The target was a response regulator receiver domain-containing protein from Campylobacter.

Target sequence: MTARTSLWGGCMKKINVLIIDDDPVSLKLFELILERNPNVSRILKATNGLDGLSILEKRFDTNLIILDLNMPIMNGIEFLINIQTIKYLSTIPIIATSTDDTLKTAALEQGAYDFLLKPVHIKDVDEKVSDILNLIF

Starting antibody Fv, numbered sequentially along each chain: VH: EVQLVESGGGLVQPGGSLKLSCAASGFTFSDYPMNWVRQAPGKGLEWVARIKNKDFDYDTYYADSVKDRFTISRDDSKNTAYLQMNNLKTEDTAVYYCARKEGPDRPFIAYWGQGTLVTVSS VL: QTVVTQEPSLTVSPGGTVTLTCGSSTGAVKNRRRVNWVQQKPGQAPRGLIGSASNRFSGTPARFSGSLLGGKAALTLSGVQPEDEAEYYCLLIGAKTHVFGGGTKLTVL

Backbone model:
């Protein structure tokens, strides 16, 4: 792990991320991108919305959820609806992802903070993390 | 006790300049982003500008209505935020408040100063 | 250009219940973290009231409650007191910029 120092010598802020995606290629890609980001501390992974909710009930320090919309068991829209009923979880910003950009409006209407169209690139993910840091801090 | 005290308001003609100060006490000023919010007479609140703390390289953000005319700054050694207002217009007439978030990682703008009046008129 | 919309004015009797709403021109208000409420009594500076849609700031009476309802943020006052006569502003925060609603003037008769 390579340590990064702020140009101004300030304390670096870090966030904990949960990735919810049933595609192992997508999970690995997001993990690799986020591992290189100096503002990311912990990365957890789930393969469906129900497992994602289970993790969140045990890990109260999650700051960002990256949520694939097309999953079995509990899909991403169903996850968005369910998390809104859980007060302490409904403050966590969620970035929805899909290969289908027609799902963007539905995700945002159900409370996703933002949307990433797959395939994703390092710069796009880093920009969203920066937006989340500005929202939180 | 968190305190924010604005100063530097006054009467200025259109096209003029004015610099506002916000003196902070009762908390670790360098841990917090700071905001300016204004209220025109008889009107609602309008967010004006924000400056991040040192951890975010003092990044600044502005409302479109003041962009390129106003500059927010801070001096952590003096526990003071500033708003430099240039090329002032009559629609800039307002009470100017400085404001602080509830906590460094909480987005809620909870603490407000008493405000300082800026009047822009011929 | 996001526009945040609130009722311009509402009237309630002492002891009554009233709900103020906050809508956004860019879509439904669903993210609790973005939603804040600010109170301003006549002749006074604003004060923070509720953050993250429903979390009362220190000193906010329990008669104030916040929620998300029908794609809008809502502020409900139950058992309204004469001292609750004020303007109430919704604030939606973003990553870079913040937007206040136009404010609701609450009259307690």
């Amino acid at each position: 792990m390579t340590a990064r120092t702020s140009l101004w010598g300030g304390c670096m802020k870090k966030i904990n991320v949960l990735i919810i995606d049933d595609d192992p290629v997508s999970l690995k890609l997001f993990e690799l991108i986020l591992e290189r980001n100096p503002n990311v501390s912990r990365i957890l992974k789930a393969t469906n919305g129900l497992d994602g909710l289970s993790i969140l009930e045990k890990r109260f320090d999650t700051n960002l959820i990256i949520l694939d919309l097309n999953m079995p068991i509990m899909n991403g829209i169903e996850f968005l609806i369910n998390i809104q009923t859980i007060k302490y979880l409904s403050t966590i910003p969620i970035i929805a992802t899909s290969t289908d950009d027609t799902l963007k409006t539905a995700a945002l209407e159900q409370g996703a903070y933002d949307f990433l169209l797959k395939p994703v690139h390092i710069k796009d993910v880093d920009e969203k993390v920066s937006d989340i840091l500005n929202l939180i801090f | 006790e968190v305190q924010l005290v604005e100063s530097g308001g006054g009467l200025v003609q259109p096209g003029g300049s004015l610099k506002l100060s916000c003196a902070a006490s009762g908390f670790t000023f360098s841990d917090y982003p700071m905001n300016w919010v204004r209220q025109a007479p008889g009107k609602g609140l309008e967010w004006v500008a924000r400056i991040k703390n040192k951890d975010f390289d003092y990044d600044t953000y502005y409302a479109d209505s003041v962009k390129d005319r106003f500059t927010i700054s801070r001096d952590d050694s003096k526990n003071t935020a500033y708003l430099q207002m240039n090329n002032l217009k009559t629609e800039d007439t307002a009470v100017y408040y400085c404001a602080r978030k509830e906590g460094p990682d909480r987005p809620f703008i909870a603490y407000w100063g008493q405000g300082t009046l800026v009047t822009v008129s011929s | 250009q996001t526009v945040v919309t609130q009722e311009p004015s509402l009237t309630v009797s002492p002891g009554g219940t009233v709900t103020l709403t906050c809508g956004s021109s860019t879509g439904a208000v669903k993210n609790r973290r973005r939603v804040n409420w600010v109170q301003q009594k006549p002749g006074q500076a604003p004060r923070g009231l509720i953050g993250s849609a429903s979390n009362r700031f220190s000193g906010t009476p329990a008669r104030f409650s916040g929620s998300l309802l029908g794609g809008k943020a809502a502020l409900t006052l139950s058992g309204v007191q004469p001292e609750d006569e004020a303007e109430y502003y919704c604030l939606l925060i973003g990553a870079k910029t913040h937007v206040f609603g136009g404010g609701t003037k609450l009259t307690v008769l």

All structures and binding effects described here were computed, and would need confirmation by experiment.

The first mutant carried heavy-chain F56Q in CDR-H2, where the phenylalanine lay against target K13, L133 and F137. Its predicted binding was judged equivalent to that of the starting design, which remained the template for further edits. Q56 and heavy-chain K52 formed hydrogen bonds with target N134, perhaps offsetting the lost packing.

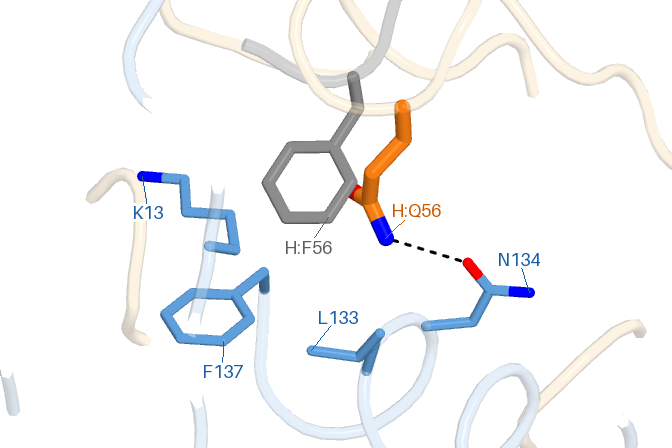
Heavy-chain F56Q, with the old side chain gray, the new one orange, and target K13, L133, N134 and F137 blue. In every panel, a dashed line is a polar contact in that particular model; some don't hold up in repeat predictions, and the text doesn't count them.

Light-chain K30A shortened a CDR-L1 lysine that rested on target E109, Q110 and G111. The predicted outcome was a gain of affinity, and this mutant became the template. Alanine still touched E109, while light-chain N31 gained a hydrogen bond to the G111 backbone. A smaller side chain may have let the loop settle.

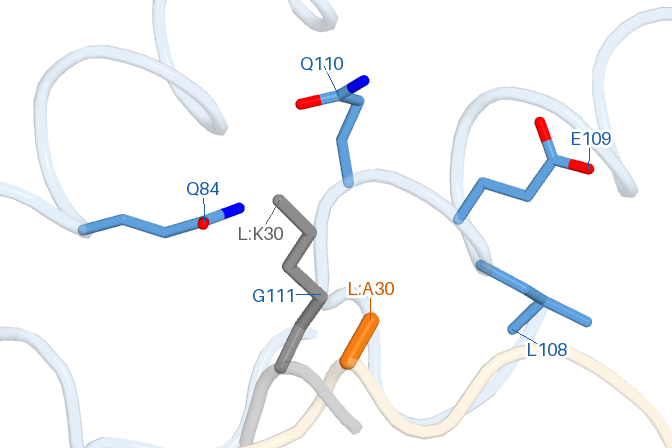
Light-chain K30A beside target E109, Q110 and G111.

Heavy-chain K52G removed a CDR-H2 side chain that hydrogen-bonded to the backbone of target N134 and F137. The edit was predicted to reduce binding greatly and was dropped. The glycine could not be placed reliably, so loss of those bonds was only a plausible explanation.

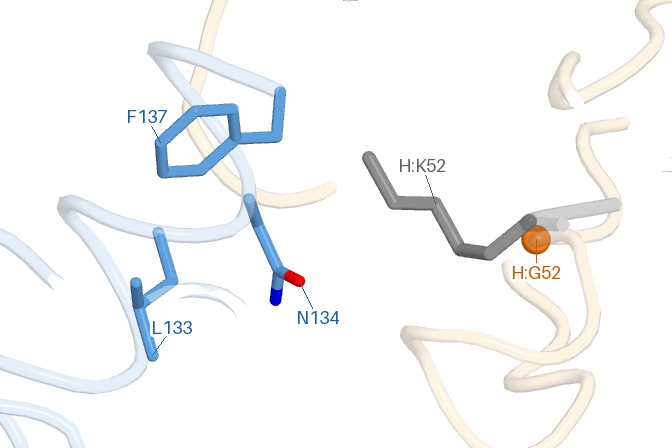
Heavy-chain K52G with target L133, N134 and F137.

Light-chain I93W enlarged a CDR-L3 residue in contact with target L135. Against the template, its modelled binding was judged far worse. Tryptophan only grazed L135, and although new contacts formed elsewhere, hydrogen bonds to target S90, Y113 and F137 disappeared. The bulky ring probably disturbed the surrounding fit.

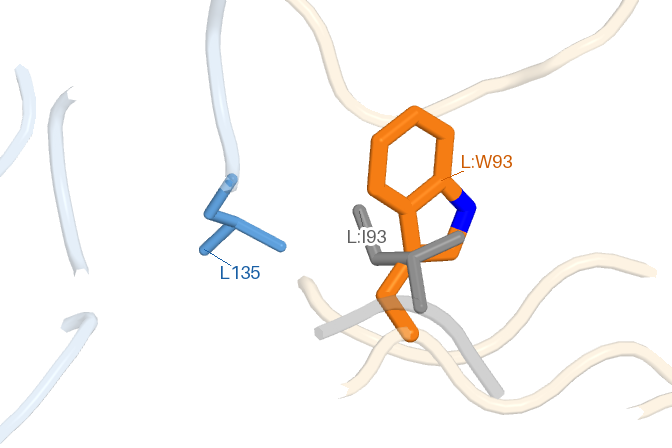
Light-chain I93W near target L135, with the old binder superimposed on the new pose.

Light-chain R32G and R33F were made together in CDR-L1. R32 had hydrogen-bonded to target S90, while R33 bonded to the backbone of target T91 and touched P93, L135 and I136. A gain of affinity was predicted, and both edits entered the template. F33 lay against target T91, P93, L135 and I136, and heavy-chain F56 reached target W8 and C11. Phenylalanine plausibly suited its largely nonpolar patch, but neither edit could be credited alone.

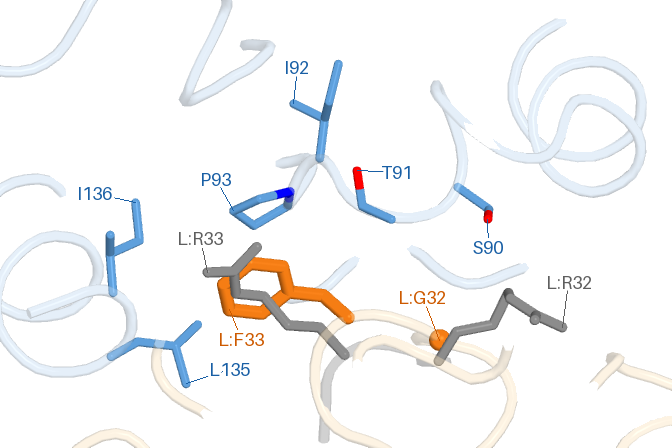
Light-chain R32G and R33F with target S90, T91, P93, L135 and I136.

Light-chain A30T replaced an alanine that now touched target Q110. It was predicted to reduce binding and was not kept. Threonine hydrogen-bonded to the backbone of target L108 and G111, but heavy-chain F56 lost target W8 and C11. Accommodating the branched side chain may have cost more than the new bonds returned.

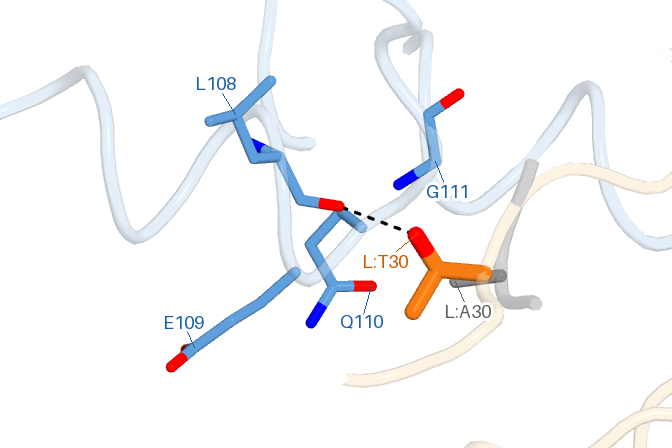
Light-chain A30T beside target L108 through G111.

Light-chain F33H changed the ring lying on target T91, P93, L135 and I136. Its computed binding was far worse than the template's. Histidine held no stable contact, and heavy-chain F56 again lost target W8 and C11. The smaller, more polar ring was probably a poor match for this hydrophobic surface.

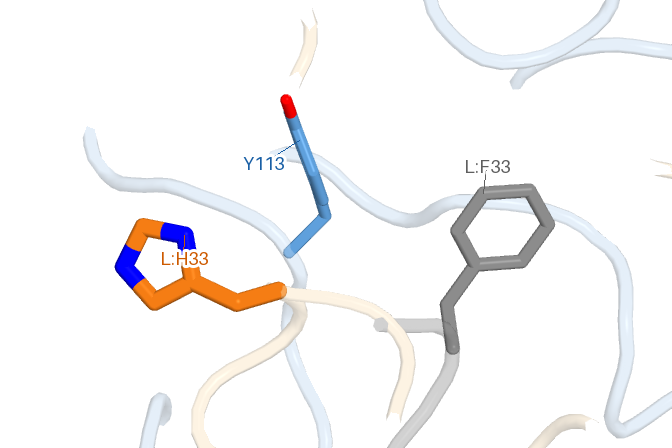
Light-chain F33H and target Y113, with the old binder superimposed on the new pose.

Light-chain G32N added a side chain where glycine only brushed target S90. The predicted outcome was a loss of affinity, so glycine stayed. Asparagine hydrogen-bonded to S90, but heavy-chain F56 and D57 parted from target W8, suggesting that the local bond came at the expense of the wider fit.

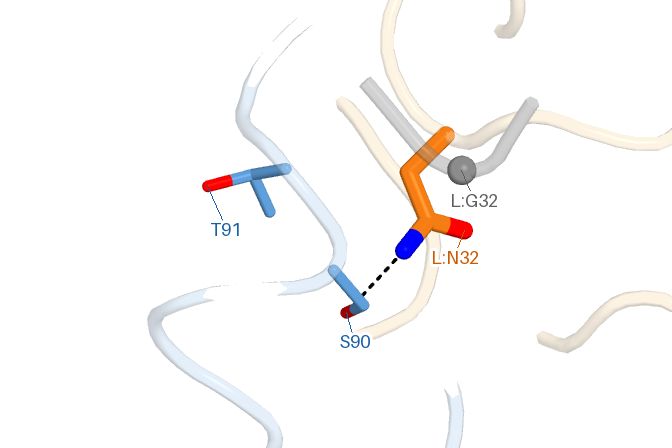
Light-chain G32N with target S90 and T91.

Heavy-chain F56Y added a hydroxyl to a residue that touched target W8, C11, K13, L133 and F137 and bonded to W8 through its backbone. It was predicted to reduce binding sharply and was discarded. Tyrosine retained only K13 and F137, and neighboring CDR-H2 residues lost contacts with target W8 and N134. Since glutamine had been tolerated earlier, the added length on a rigid ring seemed a likelier cause than polarity alone.

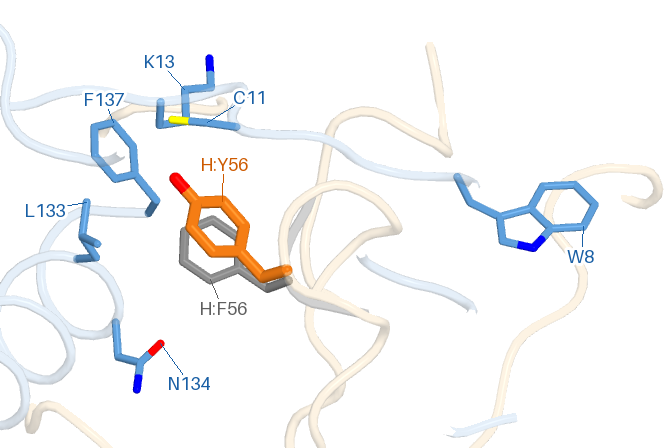
Heavy-chain F56Y among target W8, C11, K13, L133 and F137.

Light-chain A30Q lengthened the residue beside target Q110. Scored against the template, its predicted binding was worse. Glutamine merely skimmed target L108 and G111, and light-chain F33 lost target I136. Alanine had now outranked lysine, threonine and glutamine, consistent with a preference for a small side chain.

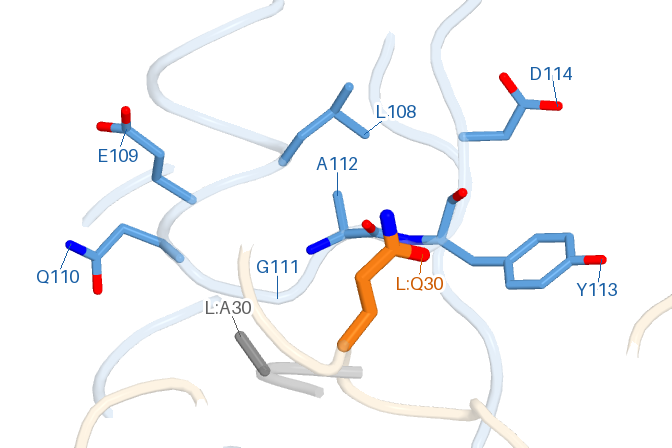
Light-chain A30Q alongside target L108 through D114.

Light-chain R34V replaced a CDR-L1 arginine that leaned on target Y113. The predicted outcome was a large gain of affinity, and the mutant became the template. Valine met target L135, and the binder shifted, bringing heavy-chain P33, P107 and F108 onto target F137, L135 and T91, respectively. Light-chain F33 left T91, and heavy-chain F56 lost target C11 and its bond to W8. A compact hydrophobic residue probably allowed both chains to seat better around L135.

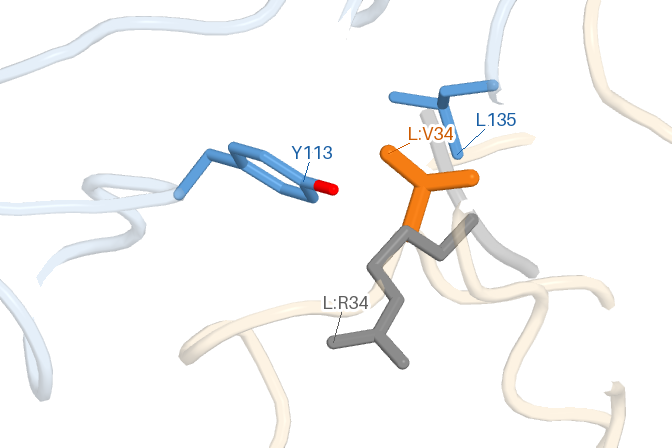
Light-chain R34V with target Y113 and L135.

Heavy-chain F56V was paired with light-chain A95S in CDR-L3. F56 had touched target W8, K13, L133 and F137, and A95 had touched target D131. The pair was predicted to do little to binding and was not retained. Valine scarcely reached K13, whereas serine hydrogen-bonded to D131 and also met target N134 and L135. A loss and a gain may have cancelled, though the edits were not tested separately.

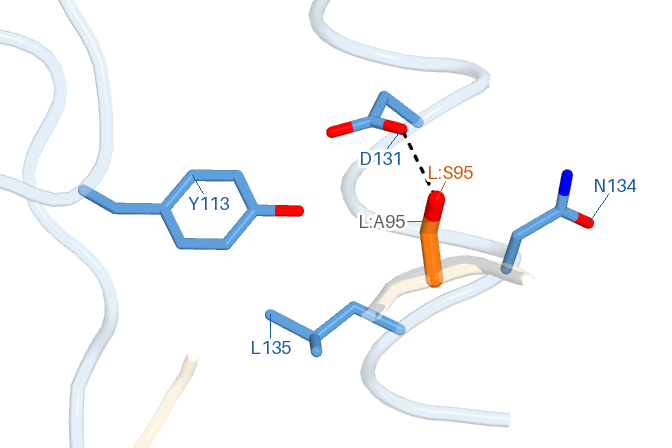
Light-chain A95S with target Y113, D131, N134 and L135.

Heavy-chain D55E extended a CDR-H2 residue that formed a salt bridge with target K13. Its modelled binding was judged equivalent, and the template stood. Glutamate preserved the bridge, suggesting that either side-chain length could deliver the negative charge.

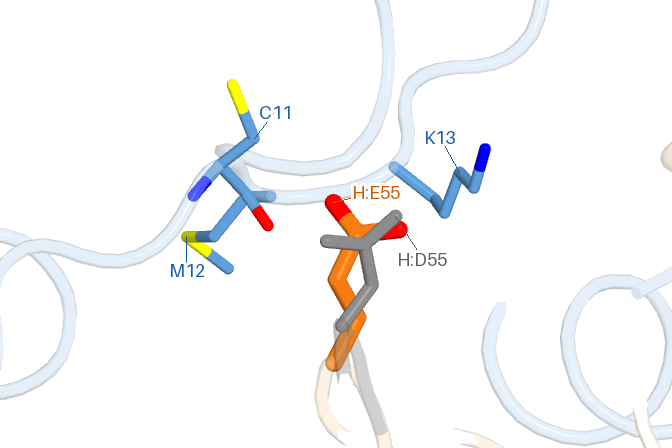
Heavy-chain D55E beside target C11, M12 and K13.

Heavy-chain D59I replaced a CDR-H2 aspartate hydrogen-bonded to target W8. Essentially no change in affinity was predicted, and aspartate stayed. Isoleucine rested against W8 instead. Tryptophan offers both a hydrogen-bond donor and a broad nonpolar face, so one interaction may have substituted for the other.

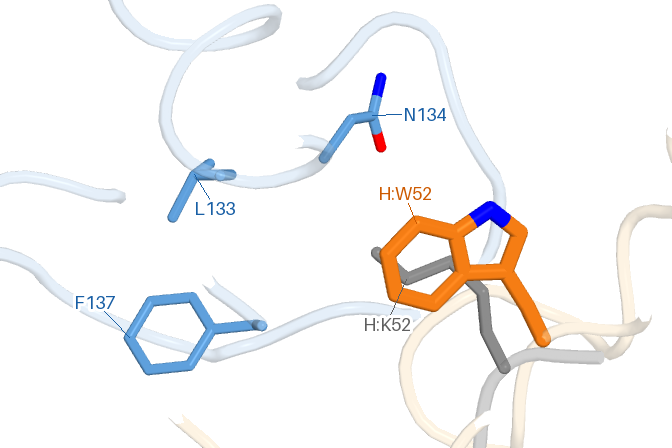
Heavy-chain D59I with target R4 and W8.

Heavy-chain D105A removed the carboxylate from a CDR-H3 residue touching target F137. It was predicted to leave binding about the same and was not carried forward. Alanine maintained the contact, implying that the charge contributed little.

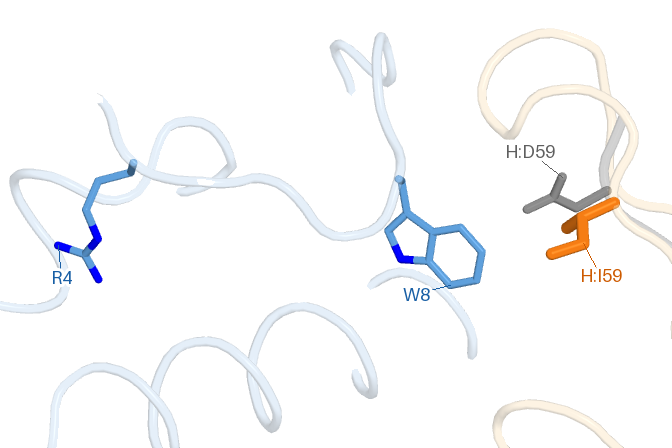
Heavy-chain D105A near target I136 and F137.



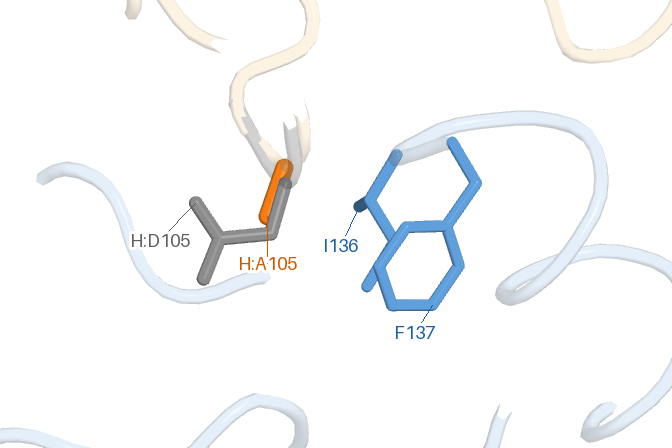
Heavy-chain K52W



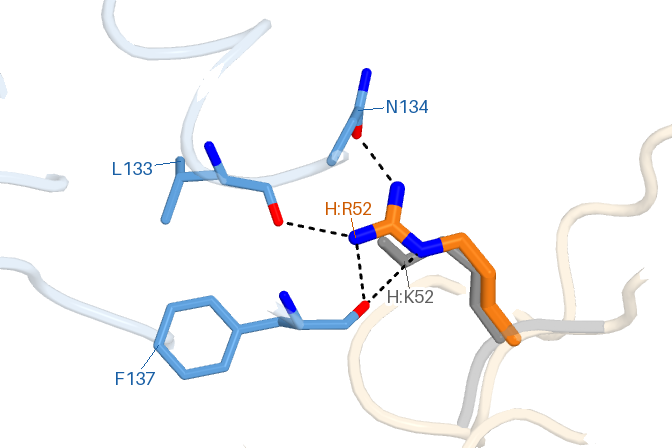

VH: EVQLVESGGGLVQPGGSLKLSCAASGFTFSDYPMNWVRQAPGKGLEWVARIKNKDFDYDTYYADSVKDRFTISRDDSKNTAYLQMNNLKTEDTAVYYCARKEGPDRPFIAYWGQGTLVTVSS VL: QTVVTQEPSLTVSPGGTVTLTCGSSTGAVANGFVVNWVQQKPGQAPRGLIGSASNRFSGTPARFSGSLLGGKAALTLSGVQPEDEAEYYCLLIGAKTHVFGGGTKLTVL



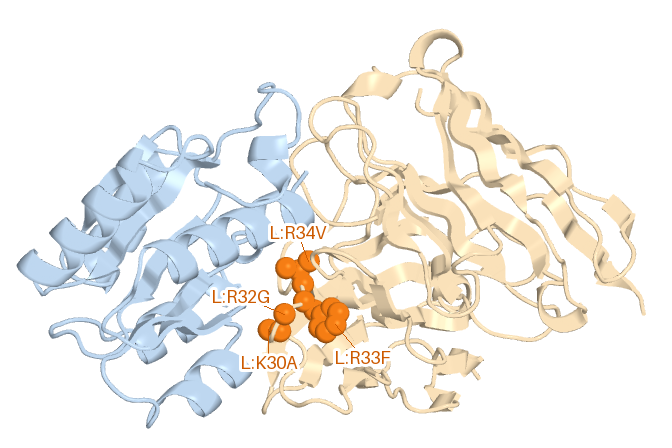